Engineer: The target is a DUF3846 domain-containing protein from Rhodococcus, with this sequence: MGNMMKAYVIHSNGQIEALDLADGATEALHLAVSEDIDEIPFTSDARFLVDPWAKFKALNPNTVANEIYRALGPDLVEGDYMAGAVAIVGISDTGLWTDVPSWVEMVLAVPDPSLE

The starting design is a 70-residue minibinder: PTRDERLLEAYLAQAEATLRQVFRERLPQIMRRKGIETEEEADRVFEVRLQEALALLGPLYMDNLRRARQ

A model of the two together, with the target as the first chain:
Amino acid sequence: MGNMMKAYVIHSNGQIEALDLADGATEALHLAVSEDIDEIPFTSDARFLVDPWAKFKALNPNTVANEIYRALGPDLVEGDYMAGAVAIVGISDTGLWTDVPSWVEMVLAVPDPSLE
Amino acid sequence: PTRDERLLEAYLAQAEATLRQVFRERLPQIMRRKGIETEEEADRVFEVRLQEALALLGPLYMDNLRRARQ
């Protein structure tokens, strides 16, 4: 029996991808972001997951992720930025990845075309 | 306005309200993390960042709406 954990990936081209993850299975995050992942503090209930080697790989800056991060998170070192695909996950009191907070889903929700 | 313009306006209003609510609820932590000593300065910094974020989220929402209809 697995629990679903929802995460969102912001691609550097602006595409938003929702990931539904089985409990304990984070392979999809590594596939979407990078084999090596850094967890970056953001808010009390969410973290950004980034490729620490993205600039060495010459990946494009992730403008959307950078602006969301700057709005609510700690300041980045002057001149620094996130590049490549960036994921957002929720974080529990004990430091484990959890469902992304609903406010993140609202901000990043892909429109449902049936609502036309 | 067109239907898409109404959807965009509603989305942006809800995103702005949500981001403002998160900011207000977490203001002490945000000030501490950003090294800001007064609420007035925190409000000014947040307002600039909010408008920059909304400027990107609008076109992003419209791109994703078009993709969802394909």
């Amino acid at each position: 029996m697995g629990n679903m954990m929802k995460a969102y990936v912001i691609h550097s081209n602006g595409q938003i991808e929702a990931l539904d993850l089985a409990d304990g299975a984070t392979e999809a995050l590594h596939l979407a972001v990078s084999e090596d992942i850094d967890e970056i503090p953001f808010t009390s209930d969410a973290r950004f997951l980034v490729d620490p080697w993205a600039k060495f790989k010459a990946l494009n800056p992730n403008t959307v992720a950078n602006e969301i991060y700057r709005a609510l998170g700690p300041d980045l070192v002057e001149g620094d930025y996130m590049a490549g695909a960036v994921a957002i996950v929720g974080i529990s009191d004990t430091g484990l990845w959890t469902d992304v907070p609903s406010w993140v889903e609202m901000v990043l929700a892909v429109p449902d075309p049936s609502l036309e | 306005p067109t239907r898409d313009e109404r959807l965009l306006e509603a989305y942006l209003a809800q995103a702005e309200a949500t981001l403002r609510q998160v900011f207000r609820e977490r203001l002490p932590q945000i000030m501490r993390r950003k090294g800001i000593e007064t609420e007035e300065e925190a409000d000014r910094v947040f307002e600039v960042r909010l408008q920059e974020a909304l400027a990107l989220l609008g076109p992003l929402y419209m791109d994703n709406l078009r993709r969802a209809r394909q």

What is the site like?

Analyst: The target's helices present hydrophobic V64, L72, W103, M106 and V107, while its loops contribute acidic D45, D75 and E116 and several prolines. Two binder helices lie against this surface. All structures and effects here are computed rather than measured, with each effect reflecting how a predicted interface is rated.

Engineer: With the starting design as the baseline, what does A53→K in helix 2 do?

Analyst: Computed binding goes down sharply. Binder A53 only grazes target E67, and the lysine variant has no reliable predicted placement. There may be too little room for a long side chain, even beside a favorable charge.

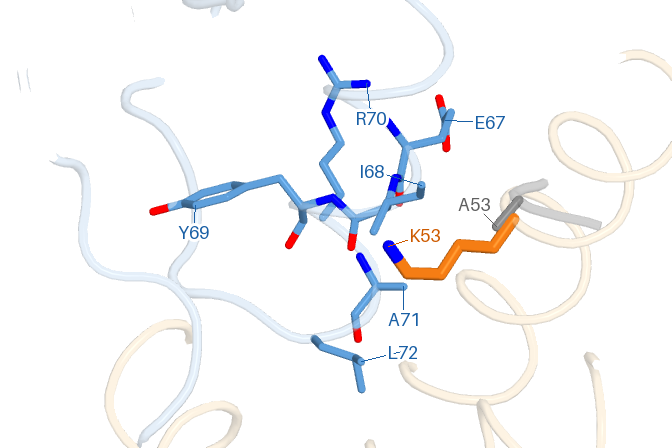
A53→K laid onto the baseline pose, with the old side chain gray, the new one orange and target residues E67 through L72 blue. Throughout, dashed lines are the polar contacts of just the one model drawn; the text counts only contacts that most of the models share.

Engineer: And L65→V, further along that helix?

Analyst: It is predicted to be tolerated, with no real gain, so the baseline stays. Leucine rests against target P111, which the shorter valine hardly reaches. Close packing there seems dispensable.

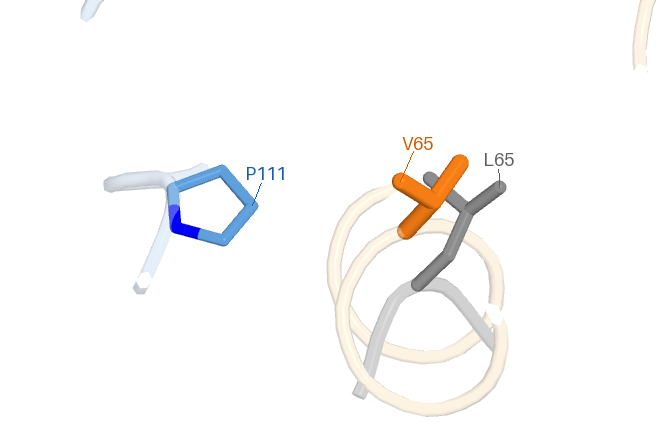
L65→V beside target P111.

Engineer: What about its neighbor, N64→R?

Analyst: That is expected to reduce affinity. The asparagine also lies against target P111. Arginine may be too bulky, though the variant's position is too uncertain to tell.

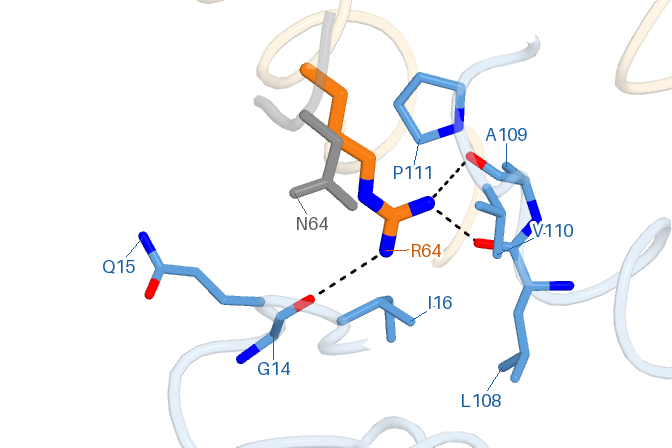
N64→R with target G14 through I16 and L108 through P111.

Engineer: How does Q14→K fare in helix 1?

Analyst: The predicted effect is negative. Glutamine sits against target M106, and lysine leaves the binding arrangement unresolved. A charge may suit that hydrophobic neighbor less than a neutral amide does.

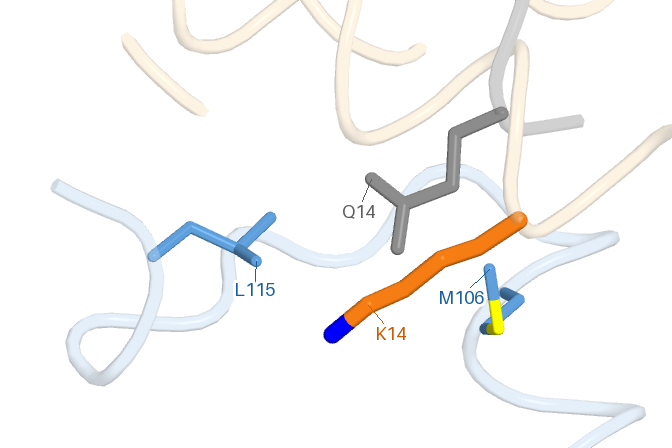
Q14→K with target M106 and L115.

Engineer: What happens with K34→H in the same helix?

Analyst: It is predicted to be very damaging. The lysine hydrogen-bonds to the target backbone at R70 and G73 and forms a salt bridge with D75. Histidine, shorter and mostly neutral, probably cannot do both, and no dependable complex emerges.

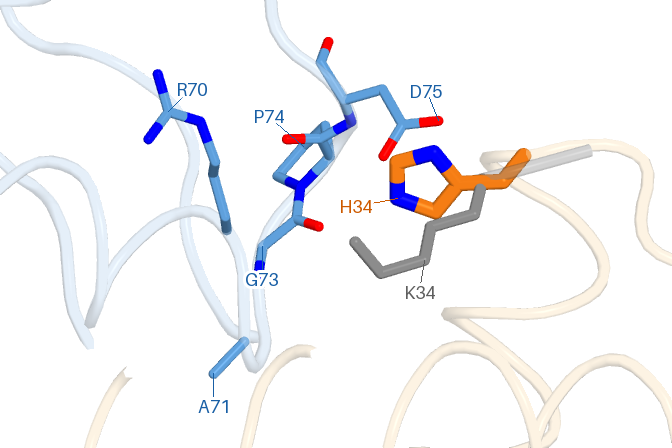
K34→H laid onto the baseline pose, near target R70, G73 and D75.

Engineer: And V22→L, midway along helix 1?

Analyst: Computed binding drops steeply. Valine nestles against target L72 and W103, whereas the leucine variant cannot be placed with confidence. Both residues are hydrophobic, so size or shape is the likely problem.

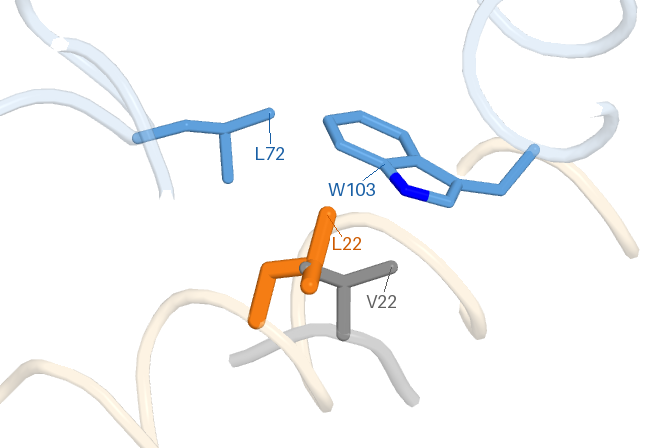
V22→L with target L72 and W103.

Engineer: What does A68→T do near the binder's C-terminus?

Analyst: It is expected to hurt. Alanine lies against the ring of target P113. Threonine's contacts are uncertain, but its branched, polar side chain may fit less neatly.

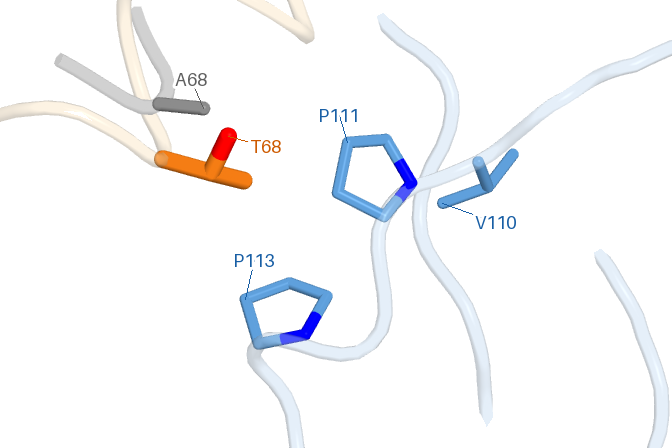
A68→T with target V110, P111 and P113.

Engineer: Back in helix 1, how about Q14→R?

Analyst: Computed binding goes down. As with lysine, the glutamine's contact with target M106 gives way to an uncertain complex. Together, the variants suggest that long, positive side chains are unwelcome here.

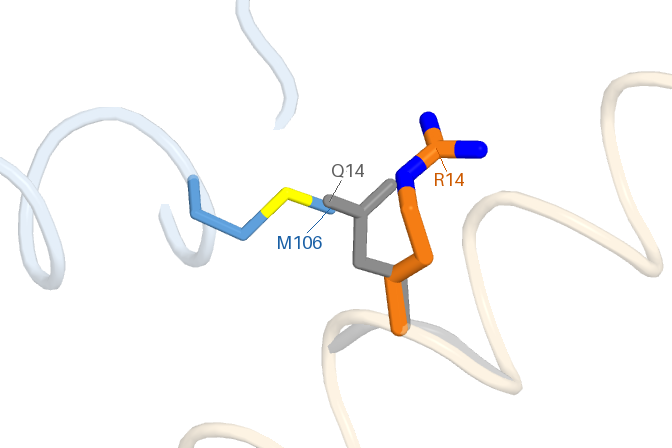
Q14→R beside target M106.

Engineer: And A15→M, next door?

Analyst: The predicted effect is strongly negative. Alanine just brushes target M106, and the methionine variant finds no convincing placement. As at binder position 53, light contact may not mean spare room.

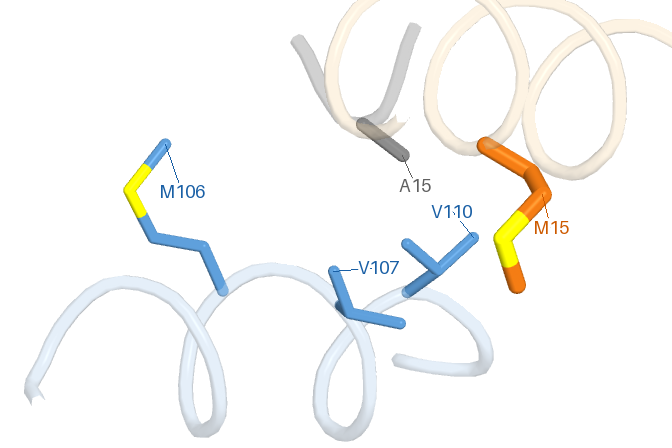
A15→M with target M106, V107 and V110.

Engineer: What comes of R33→G in helix 1?

Analyst: Computed binding goes up substantially, and this variant becomes the baseline. Arginine hydrogen-bonds to the backbone of target F42 and leans on P74; glycine instead makes a backbone-to-backbone hydrogen bond with target D75. Binder I30 now meets target L72 and binder K34 settles against D75, although binder Y61 loses target P111. Removing the side chain plausibly lets the helix fit the loop more closely.

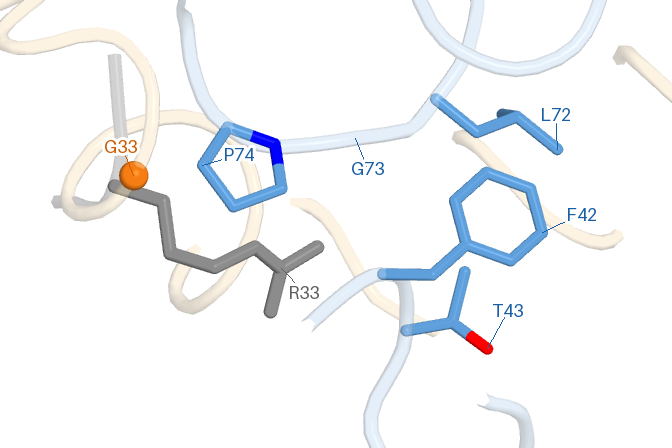
R33→G with target F42, T43, L72, G73 and P74.

Engineer: On that baseline, what does K34→V do?

Analyst: It is expected to reduce affinity greatly. Valine cannot reproduce lysine's salt bridge to target D75 or its hydrogen bonds to the R70 and G73 backbone, and the complex becomes poorly defined. Both replacements here point to a need for reach and positive charge.

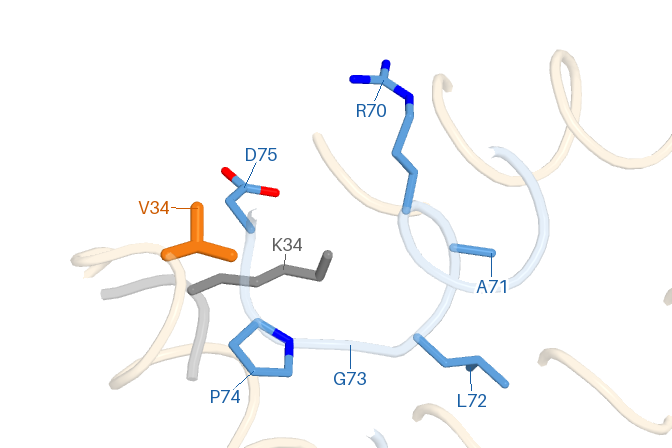
K34→V with target R70 through D75.

Engineer: How about Y11→L, earlier in helix 1?

Analyst: The predicted effect is neutral, so tyrosine stays. It touches target M106 and A109 and hydrogen-bonds to the V107 backbone; leucine keeps only the A109 contact. New hydrogen bonds from binder Q14 and Y61 to the target backbone at M106 and V107, respectively, may compensate.

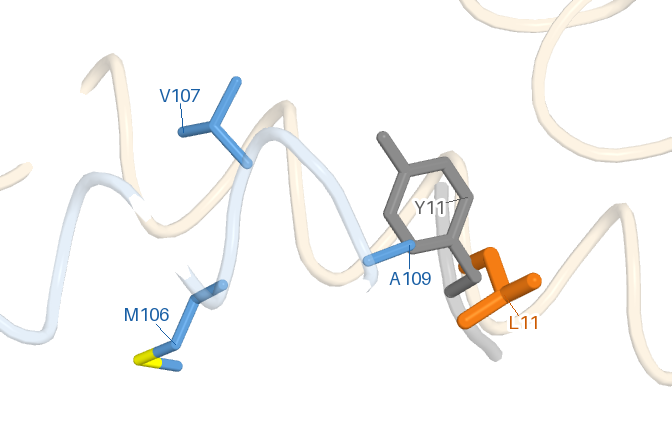
Y11→L with target M106, V107 and A109.

Engineer: And G33→S?

Analyst: That edit is predicted to be damaging. Serine touches target P74, but glycine's backbone bond to D75 disappears, as does binder I30's contact with target L72. Despite contacts gained elsewhere, this suggests that even a small side chain disturbs the fit against the loop.

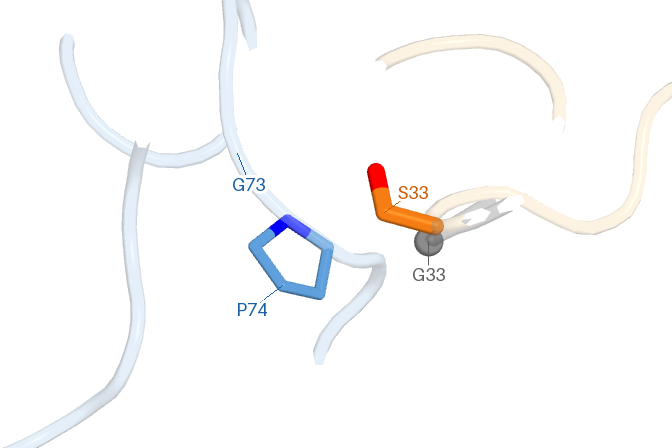
G33→S with target G73 and P74.

Engineer: What about R69→K, at the end of helix 2?

Analyst: Computed binding is essentially unchanged, and the baseline keeps arginine. Its salt bridge with target E116 is lost, and lysine finds no lasting partner, so that bridge appears to contribute little.

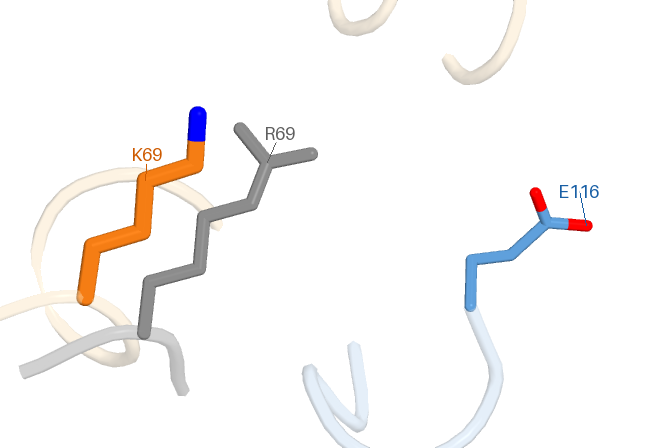
R69→K with target E116.

Engineer: How does L56→A fare in the same helix?

Analyst: It is expected to enhance affinity and is carried forward. Leucine lies against target T63 and E67, alanine against V64 and E67. Binder A53 now rests on E67 too, and binder Q14 and N64 gain hydrogen bonds to the target backbone at M106 and G14, respectively, while binder T18 loses M106. The smaller side chain may let the helix seat more snugly.

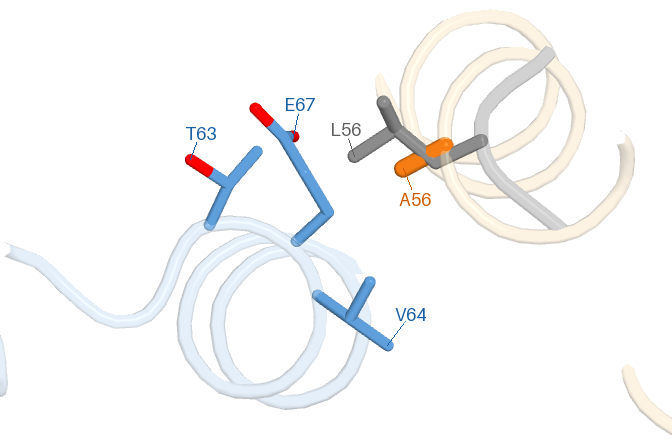
L56→A with target T63, V64 and E67.

Engineer: And R26→N in helix 1?

Analyst: It is predicted to be advantageous and joins the baseline. Arginine's salt bridge with target D45 gives way to hydrogen bonds with both the backbone and side chain of target S44. Binder Q29 also gains a bond to the target's F42 backbone, though binder N64 loses target P111. A short amide seems to match this loop better than a long, flexible charged group.

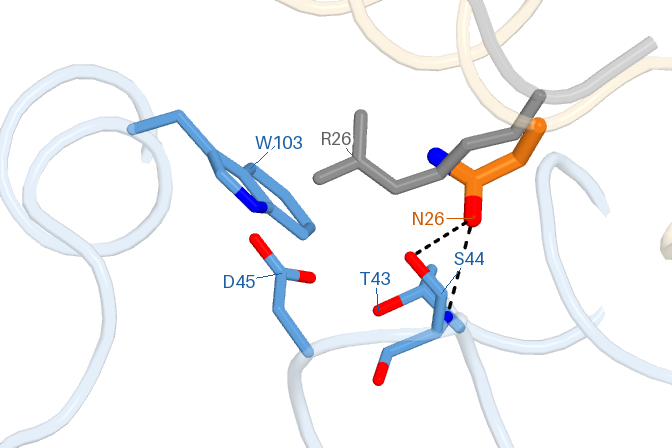
R26→N with target T43, S44, D45 and W103.

Engineer: Which design ranks highest overall?

Analyst: R33→G + L56→A + R26→N, whose computed binding is far above the start's, with a confidently predicted interface. Its sequence is: PTRDERLLEAYLAQAEATLRQVFRENLPQIMRGKGIETEEEADRVFEVRLQEALAALGPLYMDNLRRARQ

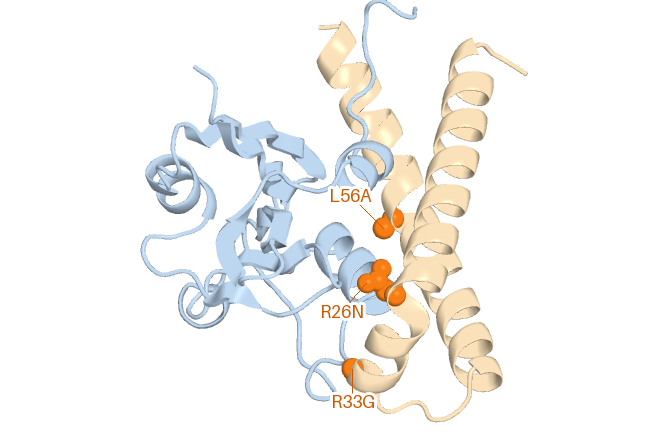
The whole final complex, with the target pale blue, the binder pale orange and side chains that differ from the start as orange spheres.

Engineer: So what does this target want from a binder?

Analyst: At the target's D75 loop, the predictions favor glycine at binder position 33 for backbone pairing and lysine at 34 for reach and charge. At the S44 loop, they favor a short hydrogen-bonding amide at binder position 26. Against the target's helices, they favor the binder's compact A15, V22, A53 and A56, along with neutral Q14. Binder positions 11, 65 and 69 appear more forgiving, each tolerating the one alternative tried.

On the binder, the predictions argue against replacing K34, putting a side chain at 33, placing long positive residues at 14 or 64, and adding bulk at 15, 22, 53 or 68. Overall, they favor small side chains where the fit seems close, and polar groups positioned to bond with the target's backbone.